# Substitutions in a nanobody against an archaeal CSD protein

The target is a CSD domain-containing protein from unclassified Candidatus Bathyarchaeota.

Target sequence: MKGKIAKYFSFKGYGFIDIEGSEDDIFFHSSSYPAISTPEVNTQVEFKVIETPKGKEATEITIVTTDKAEA

Starting nanobody, numbered sequentially along the chain: QVQLVESGGGLVQAGGSLRLSCAASGNDSKYSEMGWYRQTPGSQRELVATILVLYGGFAGNTNYVDSVKGRFTISGDNAKNTVYLQMSSLKPEDTAVYYCNLRVFLPGGRPNYYYWGQGTQVTVSS

Modelled complex:
């Protein structure tokens, strides 16, 4: 699935992704984000959705780059 | 119509324990955070503890200010829609009005909403 970082609370280690084509956000914990990066609002991401007893959670988050131009 | 009702405050001797409760009603949000702040006269409210609230209830993602770590525990009861603050090893400096807080996370980039309870007095005597 695709979306963008809507909110991130670095002190608490979690945030929310604005899902592309949806009115819903999805929760993520920073442990599911690439370890070498800090989540930033509006960063485009791809992710997998898992079901937990507390609801849906984003996992296996990768940063989507748009710089694919090779001329 | 969000309502937050605190209870459980009172007078206790240093080294004692109290449990604060905050019953929430009217919260229809998918994602929120509940917690406790405290305030002494002439100071700003200080964060004490928070717990994440997800679709299925209290998630167990908790956060504490350093001065209460190891002494205070925040928890939730999904059936009662109630958050608790278990305070142990109380010190005179823990004396304050304790406020329940609800922070609602709106979808997208919209600002968060905050709701506050009336406050409950905790007094720790030496």
């Amino acid at each position: 699935m695709k979306g963008k970082i809507a909110k991130y609370f670095s002190f608490k280690g979690y945030g929310f992704i604005d899902i592309e084509g949806s009115e819903d956000d999805i929760f993520f914990h920073s442990s599911s984000y690439p370890a070498i990066s800090t989540p930033e609002v509006n960063t485009q991401v791809e992710f997998k959705v898992i079901e937990t007893p507390k609801g849906k959670e984003a996992t296996e988050i990768t940063i989507v780059t748009t710089d694919k131009a090779e001329a | 119509q969000v309502q937050l009702v605190e209870s459980g405050g009172g007078l206790v001797q240093a080294g004692g324990s109290l449990r604060l409760s905050c019953a929430a009603s009217g919260n229809d949000s998918k994602y929120s955070e509940m917690g406790w702040y405290r305030q002494t006269p002439g100071s700003q409210r200080e964060l004490v503890a928070t717990i994440l609230v997800l679709y299925g209830g209290f998630a167990g993602n908790t956060n504490y200010v350093d001065s209460v770590k190891g002494r205070f525990t925040i928890s939730g009861d999904n059936a009662k829609n109630t958050v608790y603050l278990q305070m142990s090893s109380l010190k005179p400096e823990d004396t304050a009005v304790y406020y329940c807080n609800l922070r609602v996370f709106l979808p997208g980039g919209r600002p968060n909403y905050y709701y506050w309870g009336q406050g409950t007095q905790v007094t720790v005597s030496s």

All structures and effects here are computed, not measured, with each outcome coming from a comparison of predicted interfaces.

## Around the target's aromatic residues

What do L54→F and R103→F do to the starting design, our first template? Binder L54 rests on target F27 and K54, while binder R103 lies against target F9, near the like-charged K12.

Result: The pair is predicted to weaken binding. No reliable pose emerges, though the rings may be too bulky.

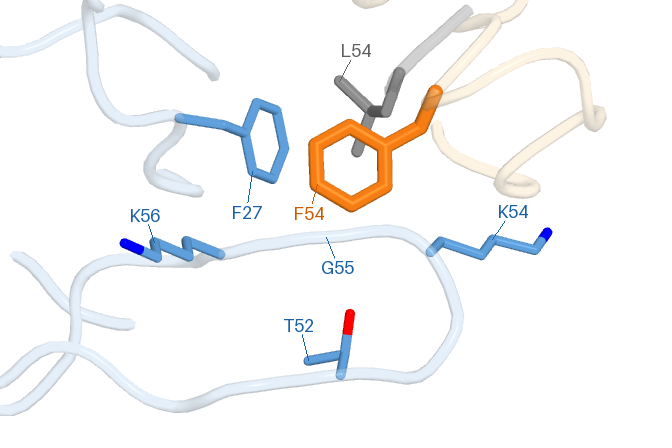
L54→F near target F27 and K54, with the old side chain gray, the new one orange and target residues blue. Each close-up shows one of several predicted models, with close polar atoms joined by dashes; only those that persist from model to model count as bonds in the text.

How about K30→R, Y55→Q, G57→W and F105→K? Binder K30 forms a salt bridge with target D24, Y55 and G57 graze target K54, and F105 sits on target F9 and F16.

Result: Computed binding drops sharply. The pose is uncertain, but a charge among aromatic rings is one plausible cost.

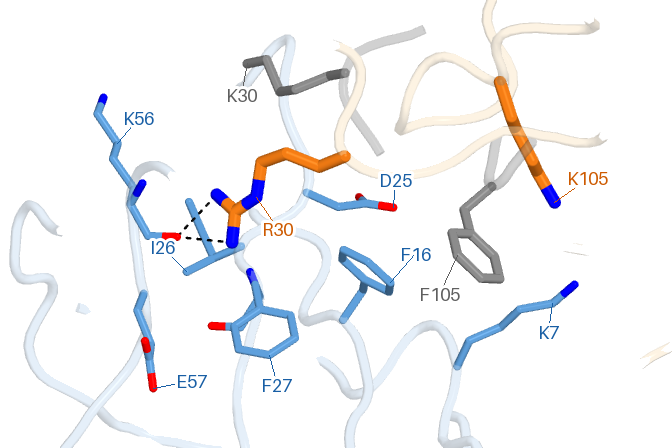
K30→R and F105→K with target K7, F16, D25 and F27.

What follows from Y31→W, G57→S, F58→W and L106→I? Binder Y31 touches target F16, D25 and F27 and hydrogen-bonds to the D25 backbone. Binder G57 skims target K54, while the F58 and L106 backbones bond to target K54 and K7, respectively.

Result: This design underperforms in silico. Without a dependable pose, no substitution can be singled out.

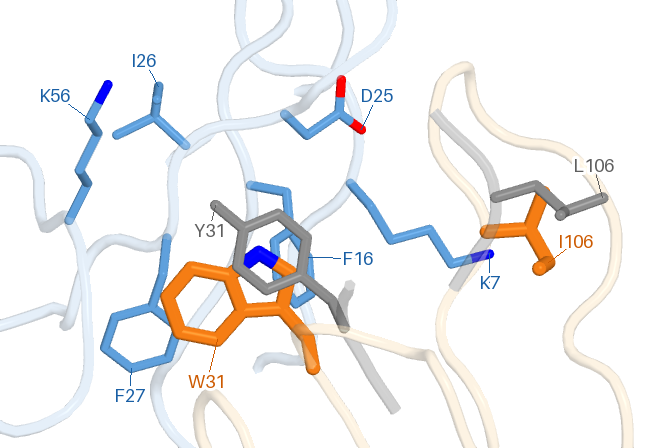
Y31→W and L106→I with target K7, F16, D25 and F27.

What happens with E33→N and P107→A? Binder E33 forms a salt bridge with target K12 and a hydrogen bond with Y14. Binder P107 only brushes target K7, E23 and D25.

Result: The predicted effect is strongly negative. Placement is unresolved, but neutral asparagine cannot form the salt bridge, which may matter.

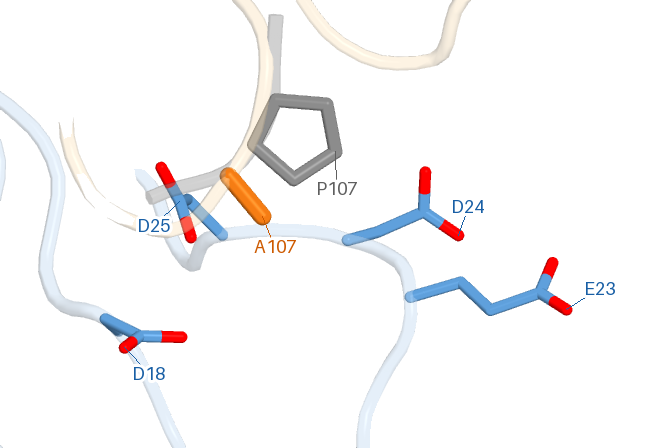
P107→A beside target D18, E23, D24 and D25.

## CDR2 and the other loops

How do L52→I and A59→W fare? Binder L52 nestles against target Y14 and F27, and A59 hardly reaches target K54.

Result: The design is inferior by the score. Its pose is unclear, and either altered branching or added bulk could be responsible.

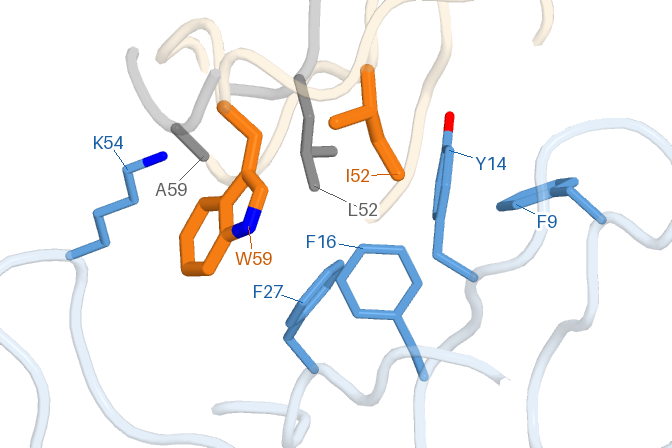
L52→I and A59→W with target Y14, F27 and K54.

What about A59→L alone, at that same light contact with target K54?

Result: Computed binding goes down. No trustworthy contacts explain it, but both larger residues tried here fit the idea that space is limited.

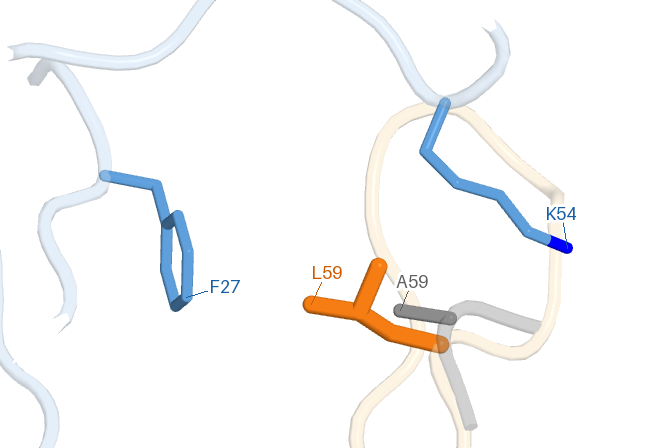
A59→L near target F27 and K54.

What comes of Y31→I with G108→R? Binder Y31 lies on target F16, D25 and F27, and the G108 backbone hydrogen-bonds to target K7 and D25.

Result: The predicted effect is negative, with no settled pose. Isoleucine lacks a polar ring, and arginine may distort a turn that relies on glycine's flexibility.

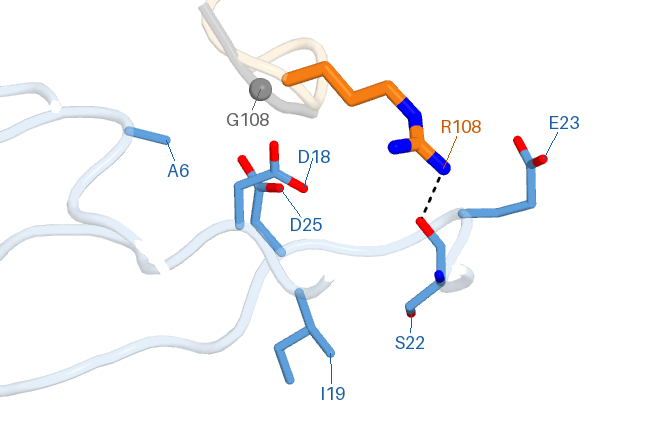
G108→R near target D18, E23 and D25.

And Y31→V with G108→W, at those same contacts?

Result: This pair also underperforms in silico and cannot be placed reliably. The same explanations may apply, but the two positions remain entangled.

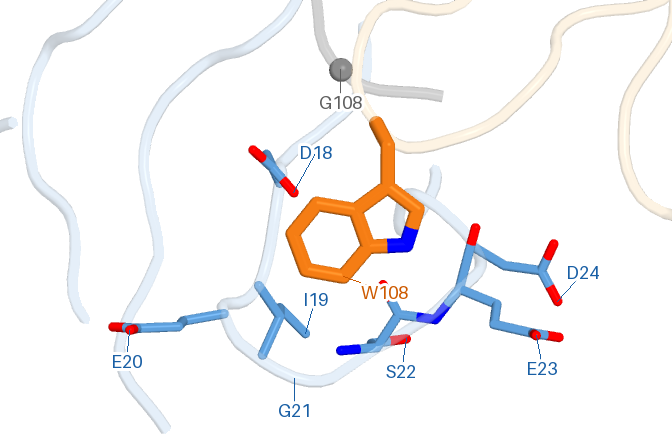
G108→W near target D18, S22 and E23.

What does L52→M do by itself, where leucine meets target Y14 and F27?

Result: It is predicted to weaken binding. The pose is doubtful, but since methionine is also hydrophobic, leucine's shape probably counts.

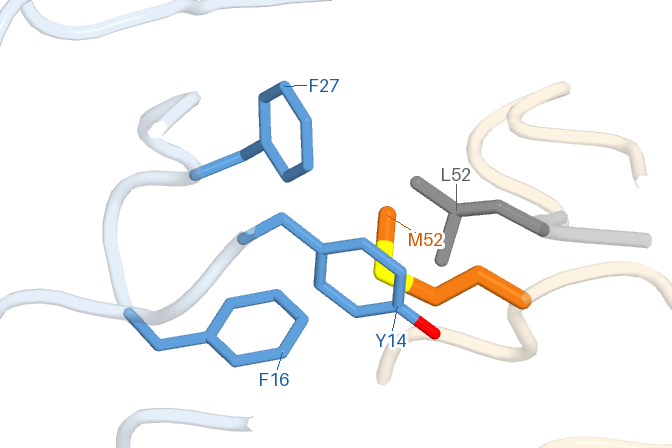
L52→M with target Y14, F16 and F27.

How does the set L52→Y, Y55→M, L106→Y and N112→T compare? Binder L52 touches target Y14 and F27, and the L106 backbone bonds to target K7. Binder Y55 grazes target K54, as N112 does target K7 and F9.

Result: It is inferior by the score. No clear binding geometry appears, leaving the cause open.

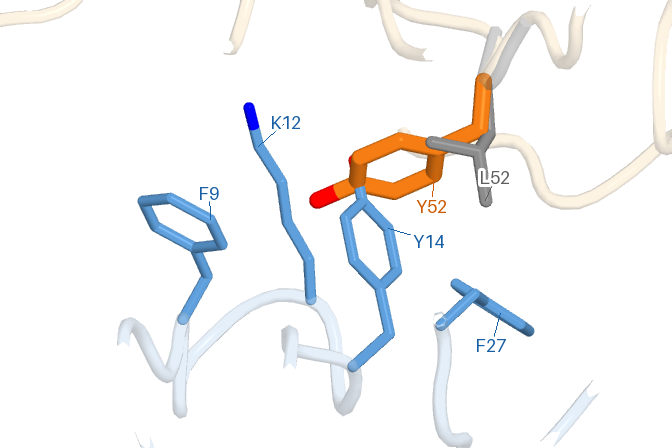
L52→Y near target Y14 and F27, overlaid on the template's pose.

What if T50→N, L52→V, Y55→E and G108→R come together? Binder T50 and Y55 lightly touch target K12 and K54, respectively. Binder L52 lies on target Y14 and F27, and the G108 backbone bonds to target K7 and D25.

Result: Computed binding falls, and the arrangement is uncertain. Valine may underfill leucine's place, though the other substitutions could contribute.

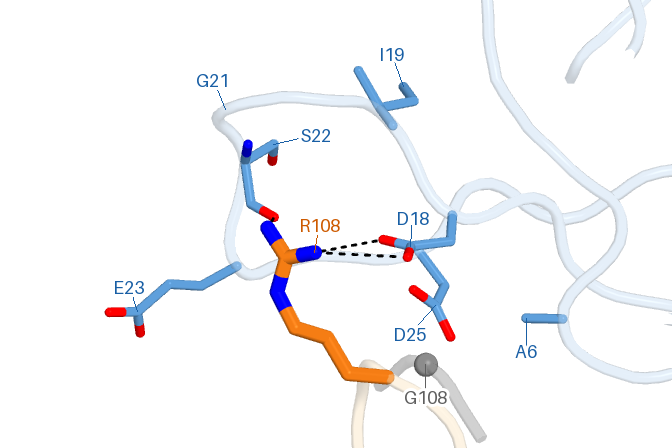
G108→R with target A6, D18, E23 and D25.

What does L52→Y do alone, bringing a ring to target Y14 and F27?

Result: The predicted effect is negative. There is no firm pose to inspect, but together with the methionine result this suggests a site fitted to leucine.

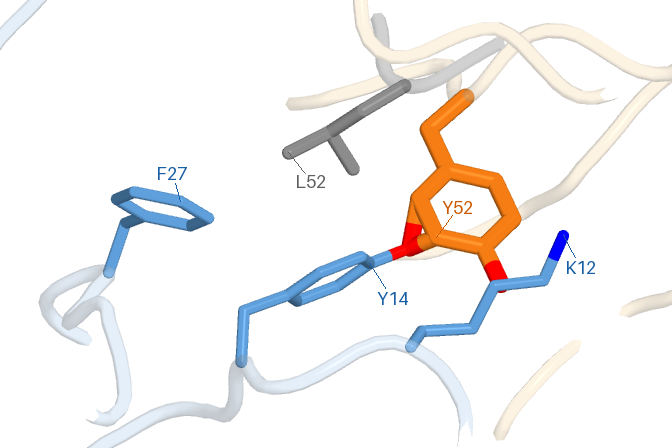
L52→Y with target K12, Y14 and F27.

## Along CDR3

What is the effect of L106→D and G108→V? Both binder backbones hydrogen-bond to target K7, and G108 also bonds to target D25.

Result: The design underperforms in silico, without a convincing pose. Valine could strain the loop, or aspartate could be repelled by nearby target acids.

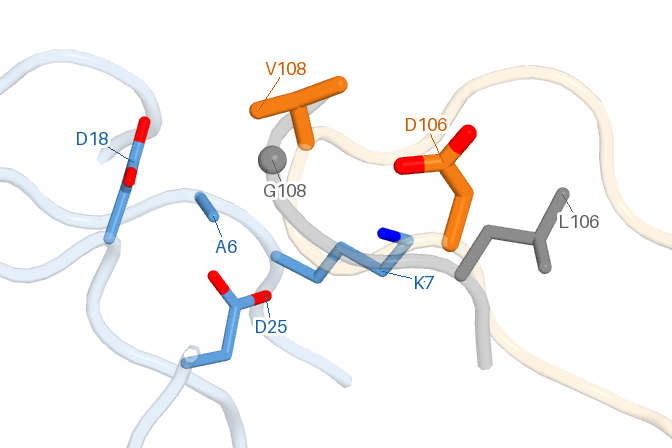
L106→D and G108→V near target K7, D18 and D25, overlaid on the template's pose.

How does F105→S fare, replacing the ring that rests on target F9 and F16?

Result: It is predicted to weaken binding. Though the pose is unresolved, serine, like lysine earlier, probably cannot replace the aromatic packing.

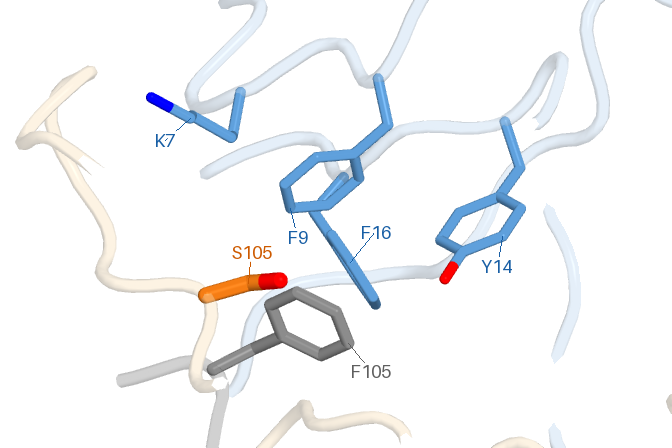
F105→S with target K7, F9, Y14 and F16.

What about P107→K, where proline makes only glancing contact with target K7, E23 and D25?

Result: Computed binding goes up, and this design becomes the template. Binder K107 forms salt bridges with target D18 and D25, hydrogen-bonds to the I19 and S22 backbones, and leans on E23 and D25. Binder K30 also gains packing against target D24. Lysine's reach and charge likely suit this acidic patch, offering something neither proline nor alanine can.

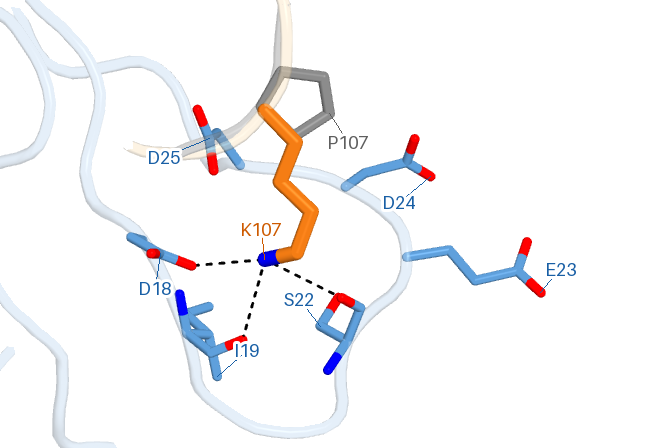
P107→K among target D18, I19, S22, E23 and D25.

## CDR1 and its partners

What do E33→K, L52→I, G56→I and F58→P do to this template? Binder E33 pairs with target K12 and Y14, and L52 meets target Y14 and F27. Binder G56 shares a backbone hydrogen bond with target K54, which F58 now just skims.

Result: The design is far inferior by the score and has no reliable pose. Repulsion between the new lysine and target K12 is one likely contributor.

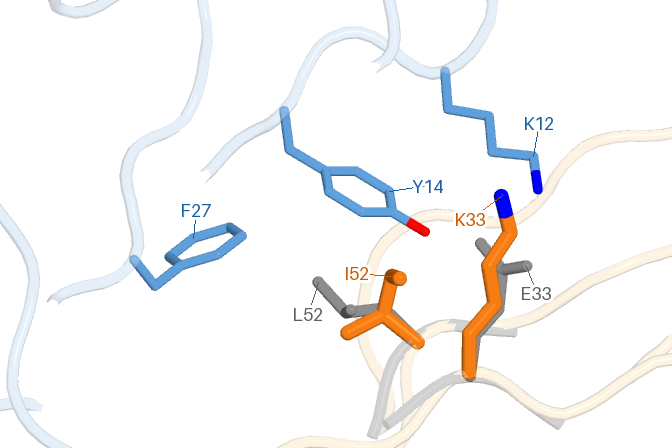
E33→K and L52→I near target K12, Y14 and F27, overlaid on the template's pose.

How do Y31→H and L106→R compare? Binder Y31 now rests on target F16 and D25 and bonds to the D25 backbone, while the L106 backbone bonds to target K7.

Result: The pair outperforms the template in silico and replaces it. Both hydrogen bonds persist, and H31 still touches target F16, though it no longer packs against D25. Binder L54 gains packing with target F16, and Y55 with target K56, while G56 loses its bond to target K54. A compact polar ring may fit position 31 well, and arginine may suit the acidic surroundings, but the credit cannot be divided.

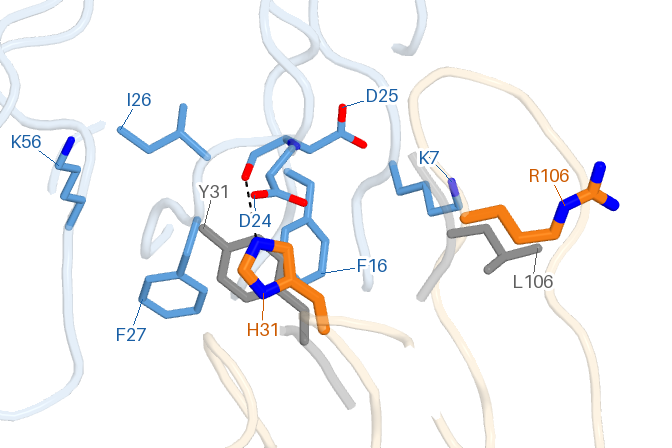
Y31→H and L106→R with target K7, F16 and D25.

What results from E33→F, Y55→D, R103→V and G109→V? Binder E33 engages target K12 and Y14, and Y55 lies on target G55 and K56. Binder R103 touches target F9 near K12, and G109 grazes target A6.

Result: Computed binding falls steeply, with no dependable pose. Every design lacking an acid at position 33 shows a large drop, which implicates the salt bridge, although other substitutions always accompany its loss.

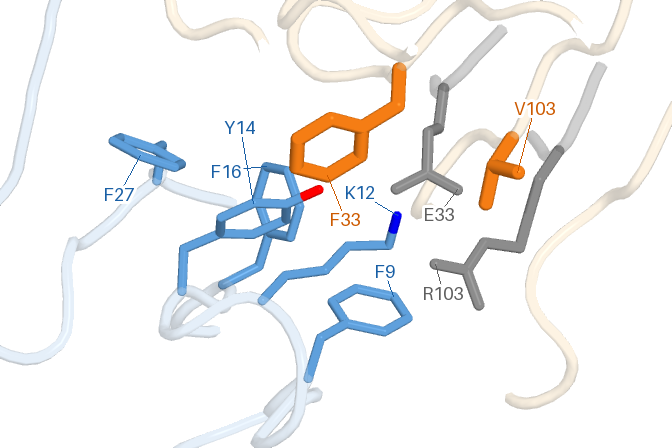
E33→F and R103→V with target F9, K12 and Y14.

And D28→N, E33→D, V53→I and R103→L? Binder D28 and V53 have no steady target contact. Binder E33 bonds to target K12 and Y14, and R103 sits on target F9, close to K12.

Result: The set is predicted to strengthen binding and becomes the template. Binder D33 keeps the salt bridge and hydrogen bond, L103 only brushes target F9 and K12, and N28 and I53 make no lasting contact. Binder L47 gains packing on target F11, F105 reaches target K7, and N63 bonds to the target K12 backbone. Removing a positive charge near K12 while keeping the acid may help. However, phenylalanine and valine at 103 appear in weaker designs, and no substitution here is isolated.

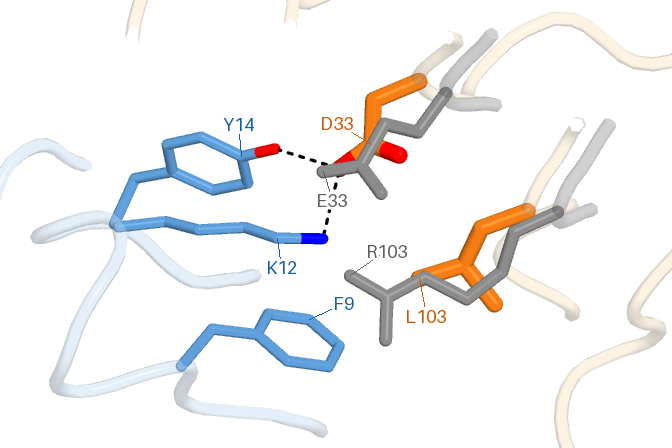
E33→D and R103→L with target F9, K12 and Y14.

## What this target wants

The best design carries D28→N, Y31→H, E33→D, V53→I, R103→L, L106→R and P107→K. Its predicted binding is far better than the starting design's, and its modelled interface is moderately confident.

Final sequence: QVQLVESGGGLVQAGGSLRLSCAASGNNSKHSDMGWYRQTPGSQRELVATILILYGGFAGNTNYVDSVKGRFTISGDNAKNTVYLQMSSLKPEDTAVYYCNLLVFRKGGRPNYYYWGQGTQVTVSS

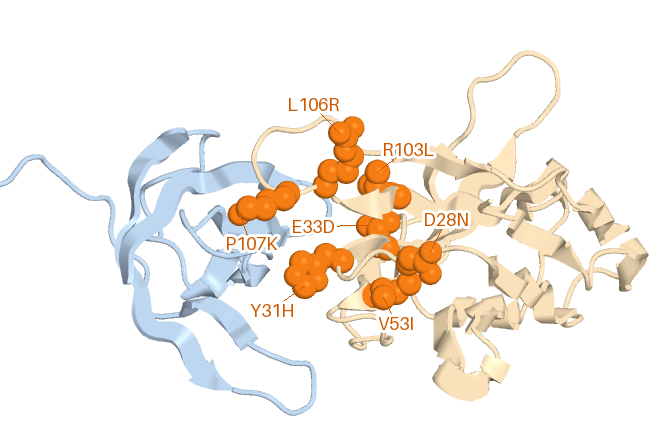
The final complex, with the target pale blue, the binder pale orange and side chains that differ from the start as orange spheres.

The predictions favor hydrophobic packing on the target's aromatic face. Binder L52 covers target Y14 and F27, F105 covers F9, Y14 and F16, and L54 meets F16 and F27. Single substitutions support keeping L52 and F105.

Around that face, they favor complementary charges: lysine at binder 107 for target D18 and D25, an acid at 33 for target K12, and the retained K30 for target D24. The backbones of binder 106, 108 and 110 hold target K7. H31, L103 and R106 belong to favored combinations, but their individual value is unknown.

The predictions argue against a polar residue at 105, methionine or tyrosine at 52, and a larger residue at 59. On evidence from combined substitutions only, they also discourage replacing G108 or removing the negative charge at 33.